Designing a nanobody against an Algibacter sorting-domain protein

The starting design is a 118-residue nanobody, modelled against a Por secretion system C-terminal sorting domain-containing protein from Algibacter. Every structure here, and every gain, loss or lack of change, is computed rather than measured.

Target: MKGKLLVIFLTFTFFSYAQNPNLVTNGGFEDYPNPNSTPNRWSSSSDFGTFNQNTTDFVEGTSSVEFTAGFSDLMLFTLADIPLEAGKTYTVSYSYKYLGTEFDANDNIEFSFYSSTNPFLHGINIQDNNWNTVTTQYTPTETKTDFEATIRVIPAEFSSEYKVLIDDVQVYEGLPLSTQAINLENAISVYTSQNKQLNIKKSADLVITNVSAYSILGQQQKLTPNTKDLSSYNLNTFSTGVYILKITTNKGGITKKLLVK

Starting nanobody: QVQLQESGGGLVQAGGSLRLSCAASGTDFPPYFMGWYRQAPGKEREFVATIDRNGFTAYADSVKGRFTISRDNAKNTVYLQMNSLKPEDTAVYYCAVEINKETVEKYWGQGTQVTVSS

A model of the two together, with the target as the first chain:
Amino acid sequence: MKGKLLVIFLTFTFFSYAQNPNLVTNGGFEDYPNPNSTPNRWSSSSDFGTFNQNTTDFVEGTSSVEFTAGFSDLMLFTLADIPLEAGKTYTVSYSYKYLGTEFDANDNIEFSFYSSTNPFLHGINIQDNNWNTVTTQYTPTETKTDFEATIRVIPAEFSSEYKVLIDDVQVYEGLPLSTQAINLENAISVYTSQNKQLNIKKSADLVITNVSAYSILGQQQKLTPNTKDLSSYNLNTFSTGVYILKITTNKGGITKKLLVK
Amino acid sequence: QVQLQESGGGLVQAGGSLRLSCAASGTDFPPYFMGWYRQAPGKEREFVATIDRNGFTAYADSVKGRFTISRDNAKNTVYLQMNSLKPEDTAVYYCAVEINKETVEKYWGQGTQVTVSS
Repeated sequence: MKGKLLVIFLTFTFFSYAQNPNLVTNGGFEDYPNPNSTPNRWSSSSDFGTFNQNTTDFVEGTSSVEFTAGFSDLMLFTLADIPLEAGKTYTVSYSYKYLGTEFDANDNIEFSFYSSTNPFLHGINIQDNNWNTVTTQYTPTETKTDFEATIRVIPAEFSSEYKVLIDDVQVYEGLPLSTQAINLENAISVYTSQNKQLNIKKSADLVITNVSAYSILGQQQKLTPNTKDLSSYNLNTFSTGVYILKITTNKGGITKKLLVK
Repeated sequence: QVQLQESGGGLVQAGGSLRLSCAASGTDFPPYFMGWYRQAPGKEREFVATIDRNGFTAYADSVKGRFTISRDNAKNTVYLQMNSLKPEDTAVYYCAVEINKETVEKYWGQGTQVTVSS
């Protein structure tokens, strides 16, 4: 009797594009020479407010940096040079939390890049006392290897109780992974014809490197391509039902539902 | 050896303006931080303003909006434009520099007197 269905649970080794390395050294603020100091690989003037390791309130790792305003704006800047290439897009990201309850429209946090000039400045207004994540992009017009990143906390009015936590500072080439997945979702369409042909429509700059089909039970189905560019397949051996396609391209991978009728 | 020379102090009436200058010598490169500090009689020295080599500035709250710090890296000189001066701005004003961003060693000028009369 050959009526037993073999159910194979496959561990999918689906490789998507990984986020590029963080160009900011110690951007997670995990490494301090002592708890009452600026983080290692970061600096400020000796006369700016105070900086402390906060080990109880953070968004990544095990600590954040606590800025405590004195009588000036607070700034923290990178000691290691950051190389950026003209024409490439970099994502800048960091998280912050204001620890007070009084808000002023002129309370700001700024992130900037500097290399002999200041070609990039991005600011936000502090609007609440929750953790918030700032994400923005910069595309340099000049290639330089010596960019400095600076985070400035700019209170409208100073007091010894004006405190902001900063954590998870990242600068990396490319867009966030979630944005990359959305871009691929919009660039790839799948459909079937009445004669059981699978077709994959894609933007011209995508190169399909692999297509795999799975039943909803995780069983891999054989796909035989009709074309060398892997955009068309015969589905004559597929039973009616819903299948999952895994499509791998030169720009990452994505899954799509496929209905065979 | 790093040497700093302040100039531009003097006597001025309240509401008036002064411009202080400080030239740094004895360095191979422009100092990373240049700043102004002040000390009134019987009080501790206090921060007034600083500017880094990149042009980023910070000010004490008591002078924000009235004082402007600037620098000329070709001349290794820092300036403090002081407007809307008040009697409480009366102090000896000191220039100070930090040579590089990885150390906090600070070099001081000898000071210049600013006196604001009512």

Numbering runs sequentially along each chain, without an antibody scheme. The nanobody's CDR1 and CDR2 loops lie over target strands bearing Met75, Phe77, Tyr114, Glu148 and Thr150. CDR3 runs along the target's Ser43 to Asp47 loop and reaches Leu79 and Glu148, while framework Tyr37 hydrogen-bonds to target Asp47. All swaps are in the nanobody, and each variant is built on and compared with the best design so far.

1. Problem: What happens with Y32L and F33K in CDR1, plus D52T in CDR2?

Solution: The predicted effect is negative. Binder Tyr32 and Phe33 originally rest on target Phe77, with Tyr32 also hydrogen-bonding to Glu148. The variant cannot be placed reliably, so its new contacts are unknown. Losing both rings may outweigh removing binder Asp52's charge near target Glu148.

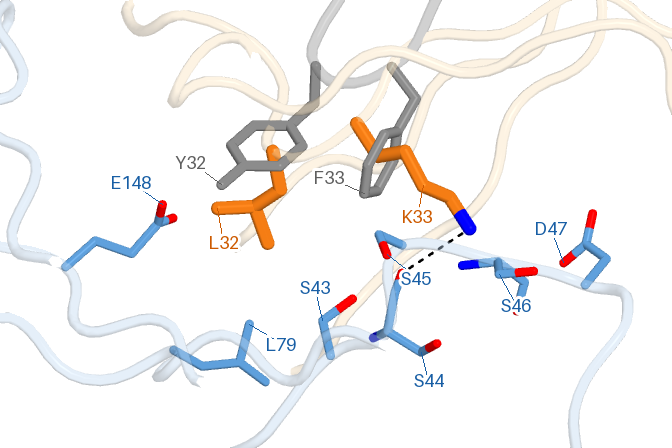
F33K and Y32L near target Ser43 to Asp47, Leu79 and Glu148, with old side chains gray, new ones orange and target residues blue. Each close-up shows one of several predicted models, with close polar atoms joined by dashes; the discussion ignores those that don't recur across predictions.

2. Problem: How does the design respond to A58M in CDR2 and K101N in CDR3?

Solution: It becomes a poorer predicted binder, with an uncertain position on the target. Binder Ala58 originally touches target Phe48, while Lys101 stretches across Phe77 and Leu79 and forms a salt bridge with Glu148. Short, neutral asparagine probably cannot replace that lysine, though the bulkier methionine may contribute too.

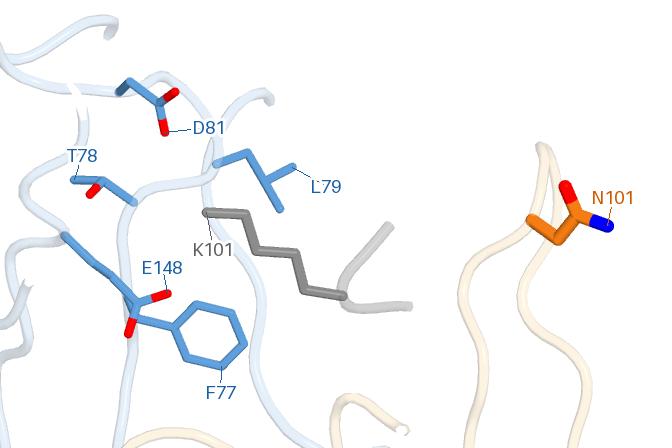
K101N laid onto the earlier design's pose, near target Phe77, Leu79 and Glu148.

3. Problem: What follows from pairing Y32L with K106G in CDR3?

Solution: The predicted effect is strongly negative, and no dependable binding arrangement emerges. Leucine lacks the hydroxyl that binder Tyr32 offers target Glu148. Glycine cannot reproduce binder Lys106's salt bridge to target Asp47 or its hydrogen bond to Ser46. Losing partners for two acids at once may explain the drop.

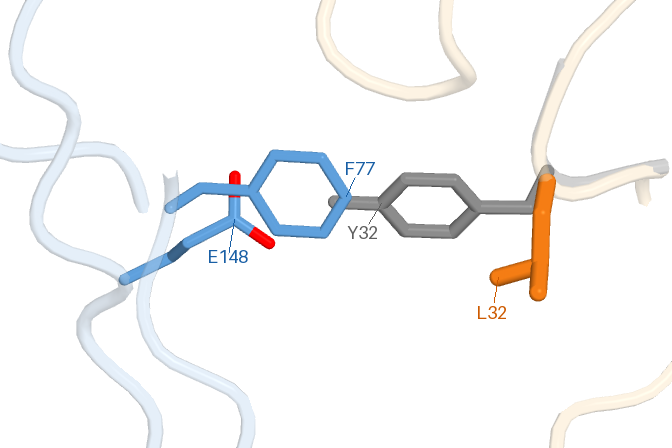
Y32L laid onto the earlier design's pose, beside target Phe77 and Glu148.

4. Problem: How do F33I, T57I and V104A, one in each CDR, fare?

Solution: They give a poorer predicted binder whose placement is unresolved. In the starting design, binder Phe33 covers target Ser44, Ser45 and Phe77, Val104 touches Ser46, and Thr57's backbone bonds to Arg152. Isoleucine retains that backbone, so reduced packing at the other two positions is a plausible cause.

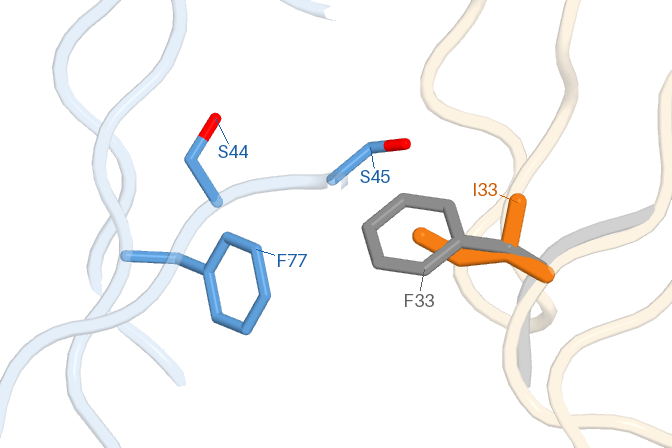
F33I laid onto the earlier design's pose, beside target Ser44, Ser45 and Phe77.

5. Problem: What comes of R53W, F56L and T57Y, all in CDR2?

Solution: Here the predicted effect is negative. Binder Arg53 has no lasting contact to lose, whereas Phe56 lies against target Met75, Tyr114 and Thr150. Two new large rings might disturb the loop, but the model is too uncertain to tell. The starting design remains the best so far.

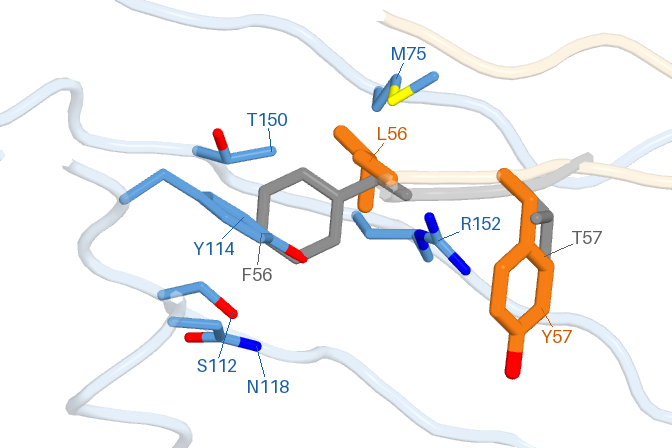
F56L and T57Y near target Met75, Tyr114, Thr150 and Arg152.

6. Problem: What does combining Y32W, D52F and F56L do?

Solution: The result is a better predicted binder. Binder Asp52, formerly near the like charge of target Glu148, becomes a phenylalanine packed against Met75 and Phe77. Binder Trp32 rests on target Phe77 and Glu148, and Leu56 keeps Met75 and Thr150. Trading repulsion for hydrophobic packing plausibly helps, although no swap is tested alone. All three are carried forward.

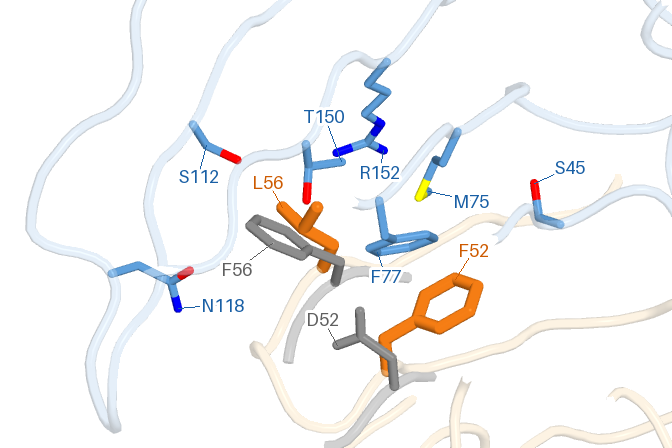
F56L and D52F near target Met75, Phe77 and Thr150.

7. Problem: What is the effect of G55Y and Y59L in CDR2, together with K101N?

Solution: The variant is a poorer predicted binder, and it shifts on the target. Binder Tyr55 gains contact with target Tyr114 and Asn118, while Leu59, like the tyrosine it replaces, only grazes the surface. Binder Asn101 holds none of lysine's contacts, including the salt bridge to target Glu148, which may be the main cost.

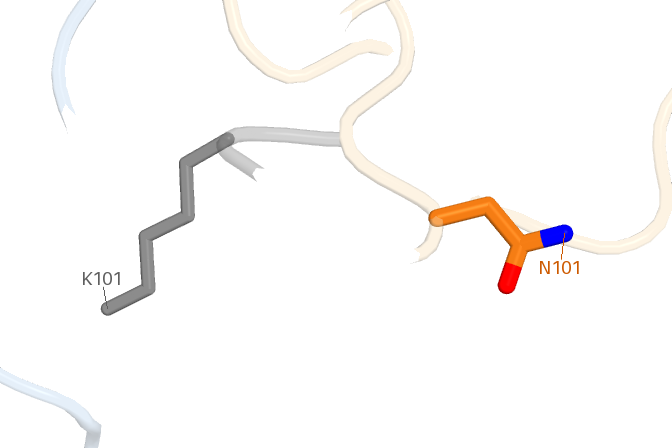
K101N, with the old binder laid onto the new pose and no target residue close enough to draw.

8. Problem: How does A58S fare alongside E102D and V104D in CDR3?

Solution: The predicted effect is negative. Binder Ser58 skims target Ser72, Asp73 and Met75 just as alanine does, and Asp102 sits more firmly against Leu79. Position 104 has no stable partner before or after. Binder Asn54 loses a backbone hydrogen bond to target Asn118, but the contacts offer no clear explanation.

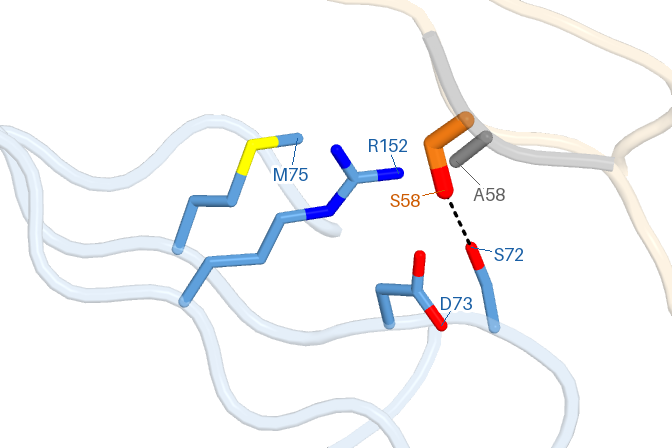
A58S near target Ser72, Asp73, Met75 and Arg152.

9. Problem: What results from W32H, A58I and K101M?

Solution: This is a much poorer predicted binder, with no trustworthy placement. Histidine offers target Phe77 less surface than binder Trp32 does. Methionine approaches Lys101's length but has no charge to pair with target Glu148. Either could matter, as could the added bulk at binder position 58.

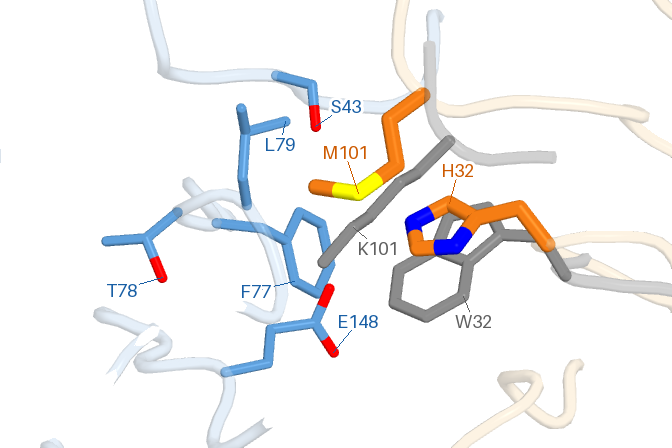
K101M and W32H near target Phe77, Leu79 and Glu148.

10. Problem: What happens when N54K in CDR2 joins E98Q and V104D in CDR3?

Solution: The predicted effect is positive. Binder Lys54 keeps asparagine's packing on target Tyr114 and, though the bonds to Asn118 and Glu148 go, gains a salt bridge to Asp81 and a hydrogen bond to Asp146's backbone. Binder Gln98 removes a negative charge near target Asp47. Binder Asp104 now hydrogen-bonds to target Ser45 and Ser46, unlike in variant 8, perhaps because Glu98 no longer repels it. All three swaps are kept.

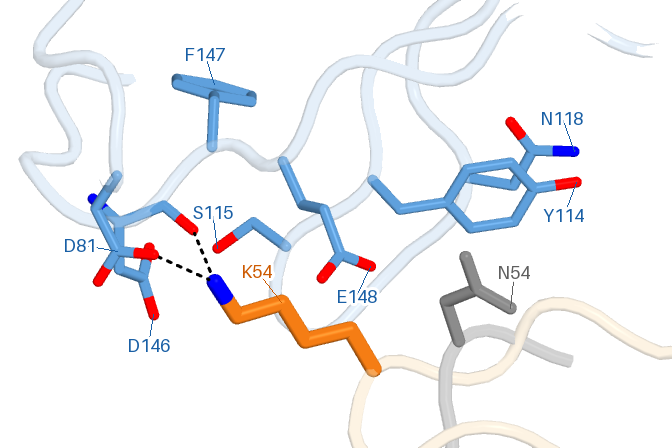
N54K among target Asp81, Tyr114, Ser115, Asp146 and Glu148.

11. Problem: How do R53S and A58S in CDR2 affect the design?

Solution: They make it a better predicted binder, and both are carried forward. Binder position 53 has no regular contact with either side chain, and position 58 still only brushes the area around target Met75 and Arg152. Binder Leu56 regains packing on target Thr150, lost in variant 10, but the contacts leave the gain largely unexplained.

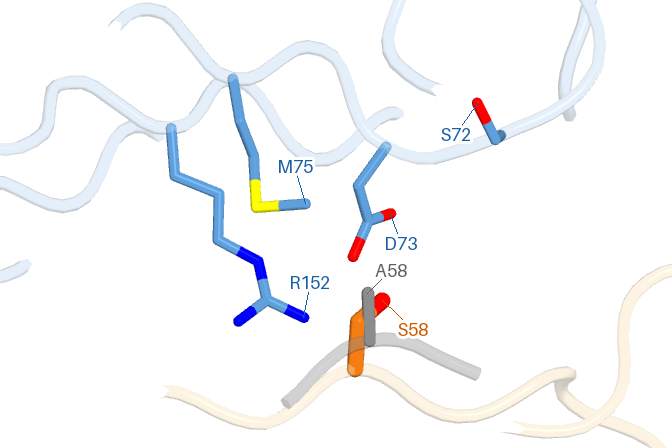
A58S beside target Ser72, Asp73, Met75 and Arg152.

12. Problem: What follows from K54Y with D104S?

Solution: A strongly negative effect is predicted. Binder Tyr54 packs on target Tyr114 and hydrogen-bonds to Glu148, but lacks lysine's links to Asp81 and Asp146. Binder Ser104 drops aspartate's hydrogen bonds to target Ser45 and Ser46. Both ends of the interface thus lose polar anchors, a likely reason for the decline.

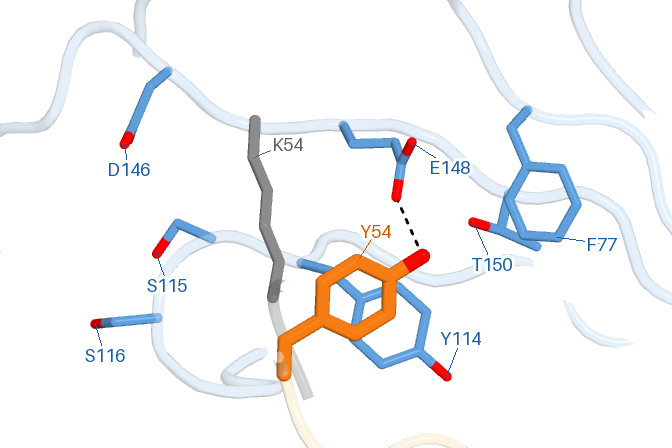
K54Y near target Tyr114, Ser115, Asp146 and Glu148.

13. Problem: And what if K54Y is paired with F33L?

Solution: The variant is a far poorer predicted binder. Binder Leu33 keeps phenylalanine's contact with target Phe48 but loses Ser45, and Tyr54 again forgoes the salt bridge to Asp81. Two large drops sharing K54Y suggest that this acidic patch prefers lysine, though each includes another swap.

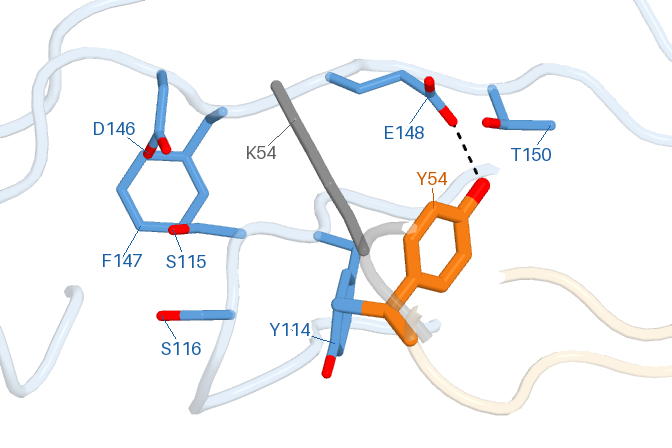
K54Y beside target Tyr114, Asp146, Phe147 and Glu148.

14. Problem: How do F33L, S58F and K106L fare together?

Solution: Their predicted effect is negative and large. Binder Phe58 packs on target Phe48, Ser72, Asp73 and Met75, where serine makes at most glancing contact. However, binder Leu106 cannot keep the salt bridge to target Asp47, Leu33 loses Ser45, and Asp104 loses hydrogen bonds to Ser45 and Ser46. The extra packing apparently cannot offset a looser hold on this loop.

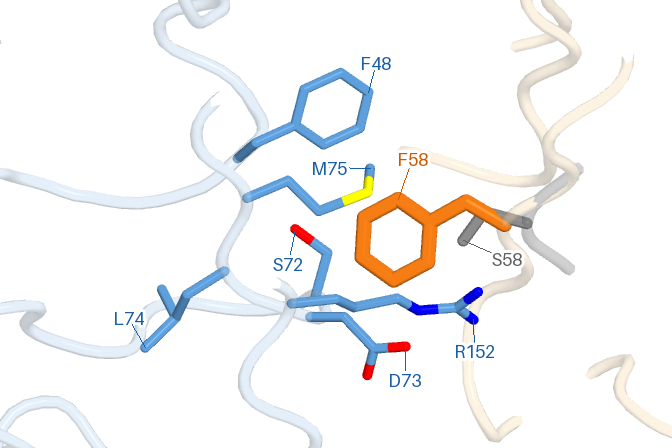
S58F among target Phe48, Ser72, Asp73 and Met75.

15. Problem: What do F33N, F52Y and K54E bring?

Solution: They yield a much poorer predicted binder that cannot be positioned with confidence. Binder Glu54 would put a negative charge where lysine meets target Asp81 and Glu148. Asn33 gives up a ring against target Phe48, and Tyr52 adds a hydroxyl where phenylalanine packs on Phe48, Met75 and Phe77. Repulsion is a likely factor, but the three effects cannot be separated.

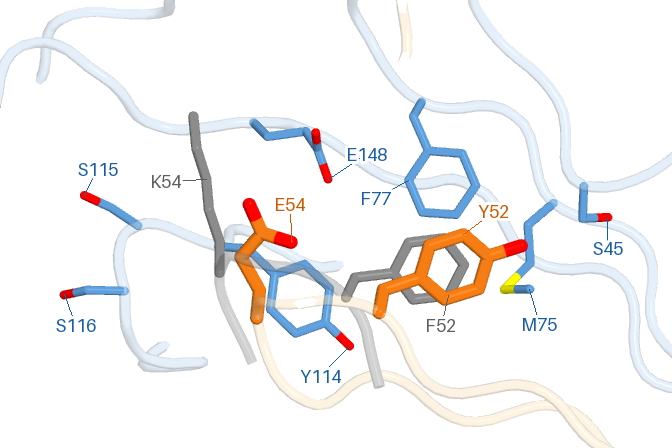
K54E and F52Y near target Met75, Phe77, Tyr114 and Glu148.

The best design overall is variant 11, carrying Y32W, D52F, R53S, N54K, F56L, A58S, E98Q and V104D. It is a far better predicted binder than the start, with moderate confidence in its modelled interface.

Final nanobody: QVQLQESGGGLVQAGGSLRLSCAASGTDFPPWFMGWYRQAPGKEREFVATIFSKGLTSYADSVKGRFTISRDNAKNTVYLQMNSLKPEDTAVYYCAVQINKETDEKYWGQGTQVTVSS

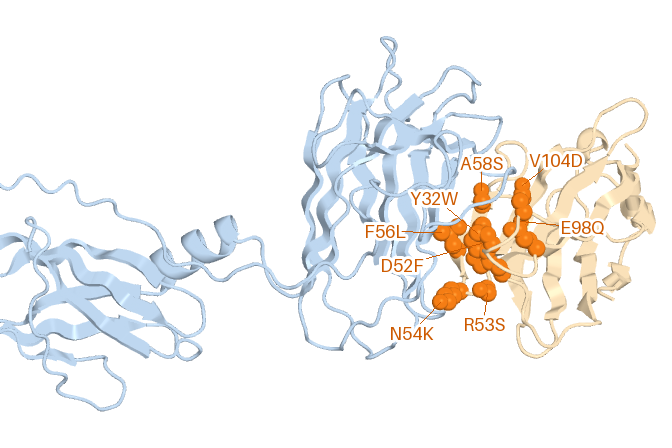
The final complex, with the target pale blue, the binder pale orange and side chains that differ from the start as orange spheres.

Although these swaps were only tested in groups, the predictions favor a hydrophobic center with polar anchors around it. Aromatic binder residues Trp32, Phe33 and Phe52 together cover target Phe48, Met75 and Phe77, while Leu56 lies on Tyr114 and Thr150. Lysines at binder positions 54, 101 and 106 pair with target Asp81, Glu148 and Asp47, respectively. Binder Tyr37 also hydrogen-bonds to target Asp47, and Thr57's backbone to Arg152. Binder Asp104 engages target Ser45 and Ser46 when accompanied by neutral Gln98, and small side chains suffice at 53 and 58.

The predictions argue against shrinking the rings at binder positions 32 and 33, replacing any of the three lysines, adding bulk at 58, or placing acidic side chains at 52, 54 or 98, close to the target's own acids.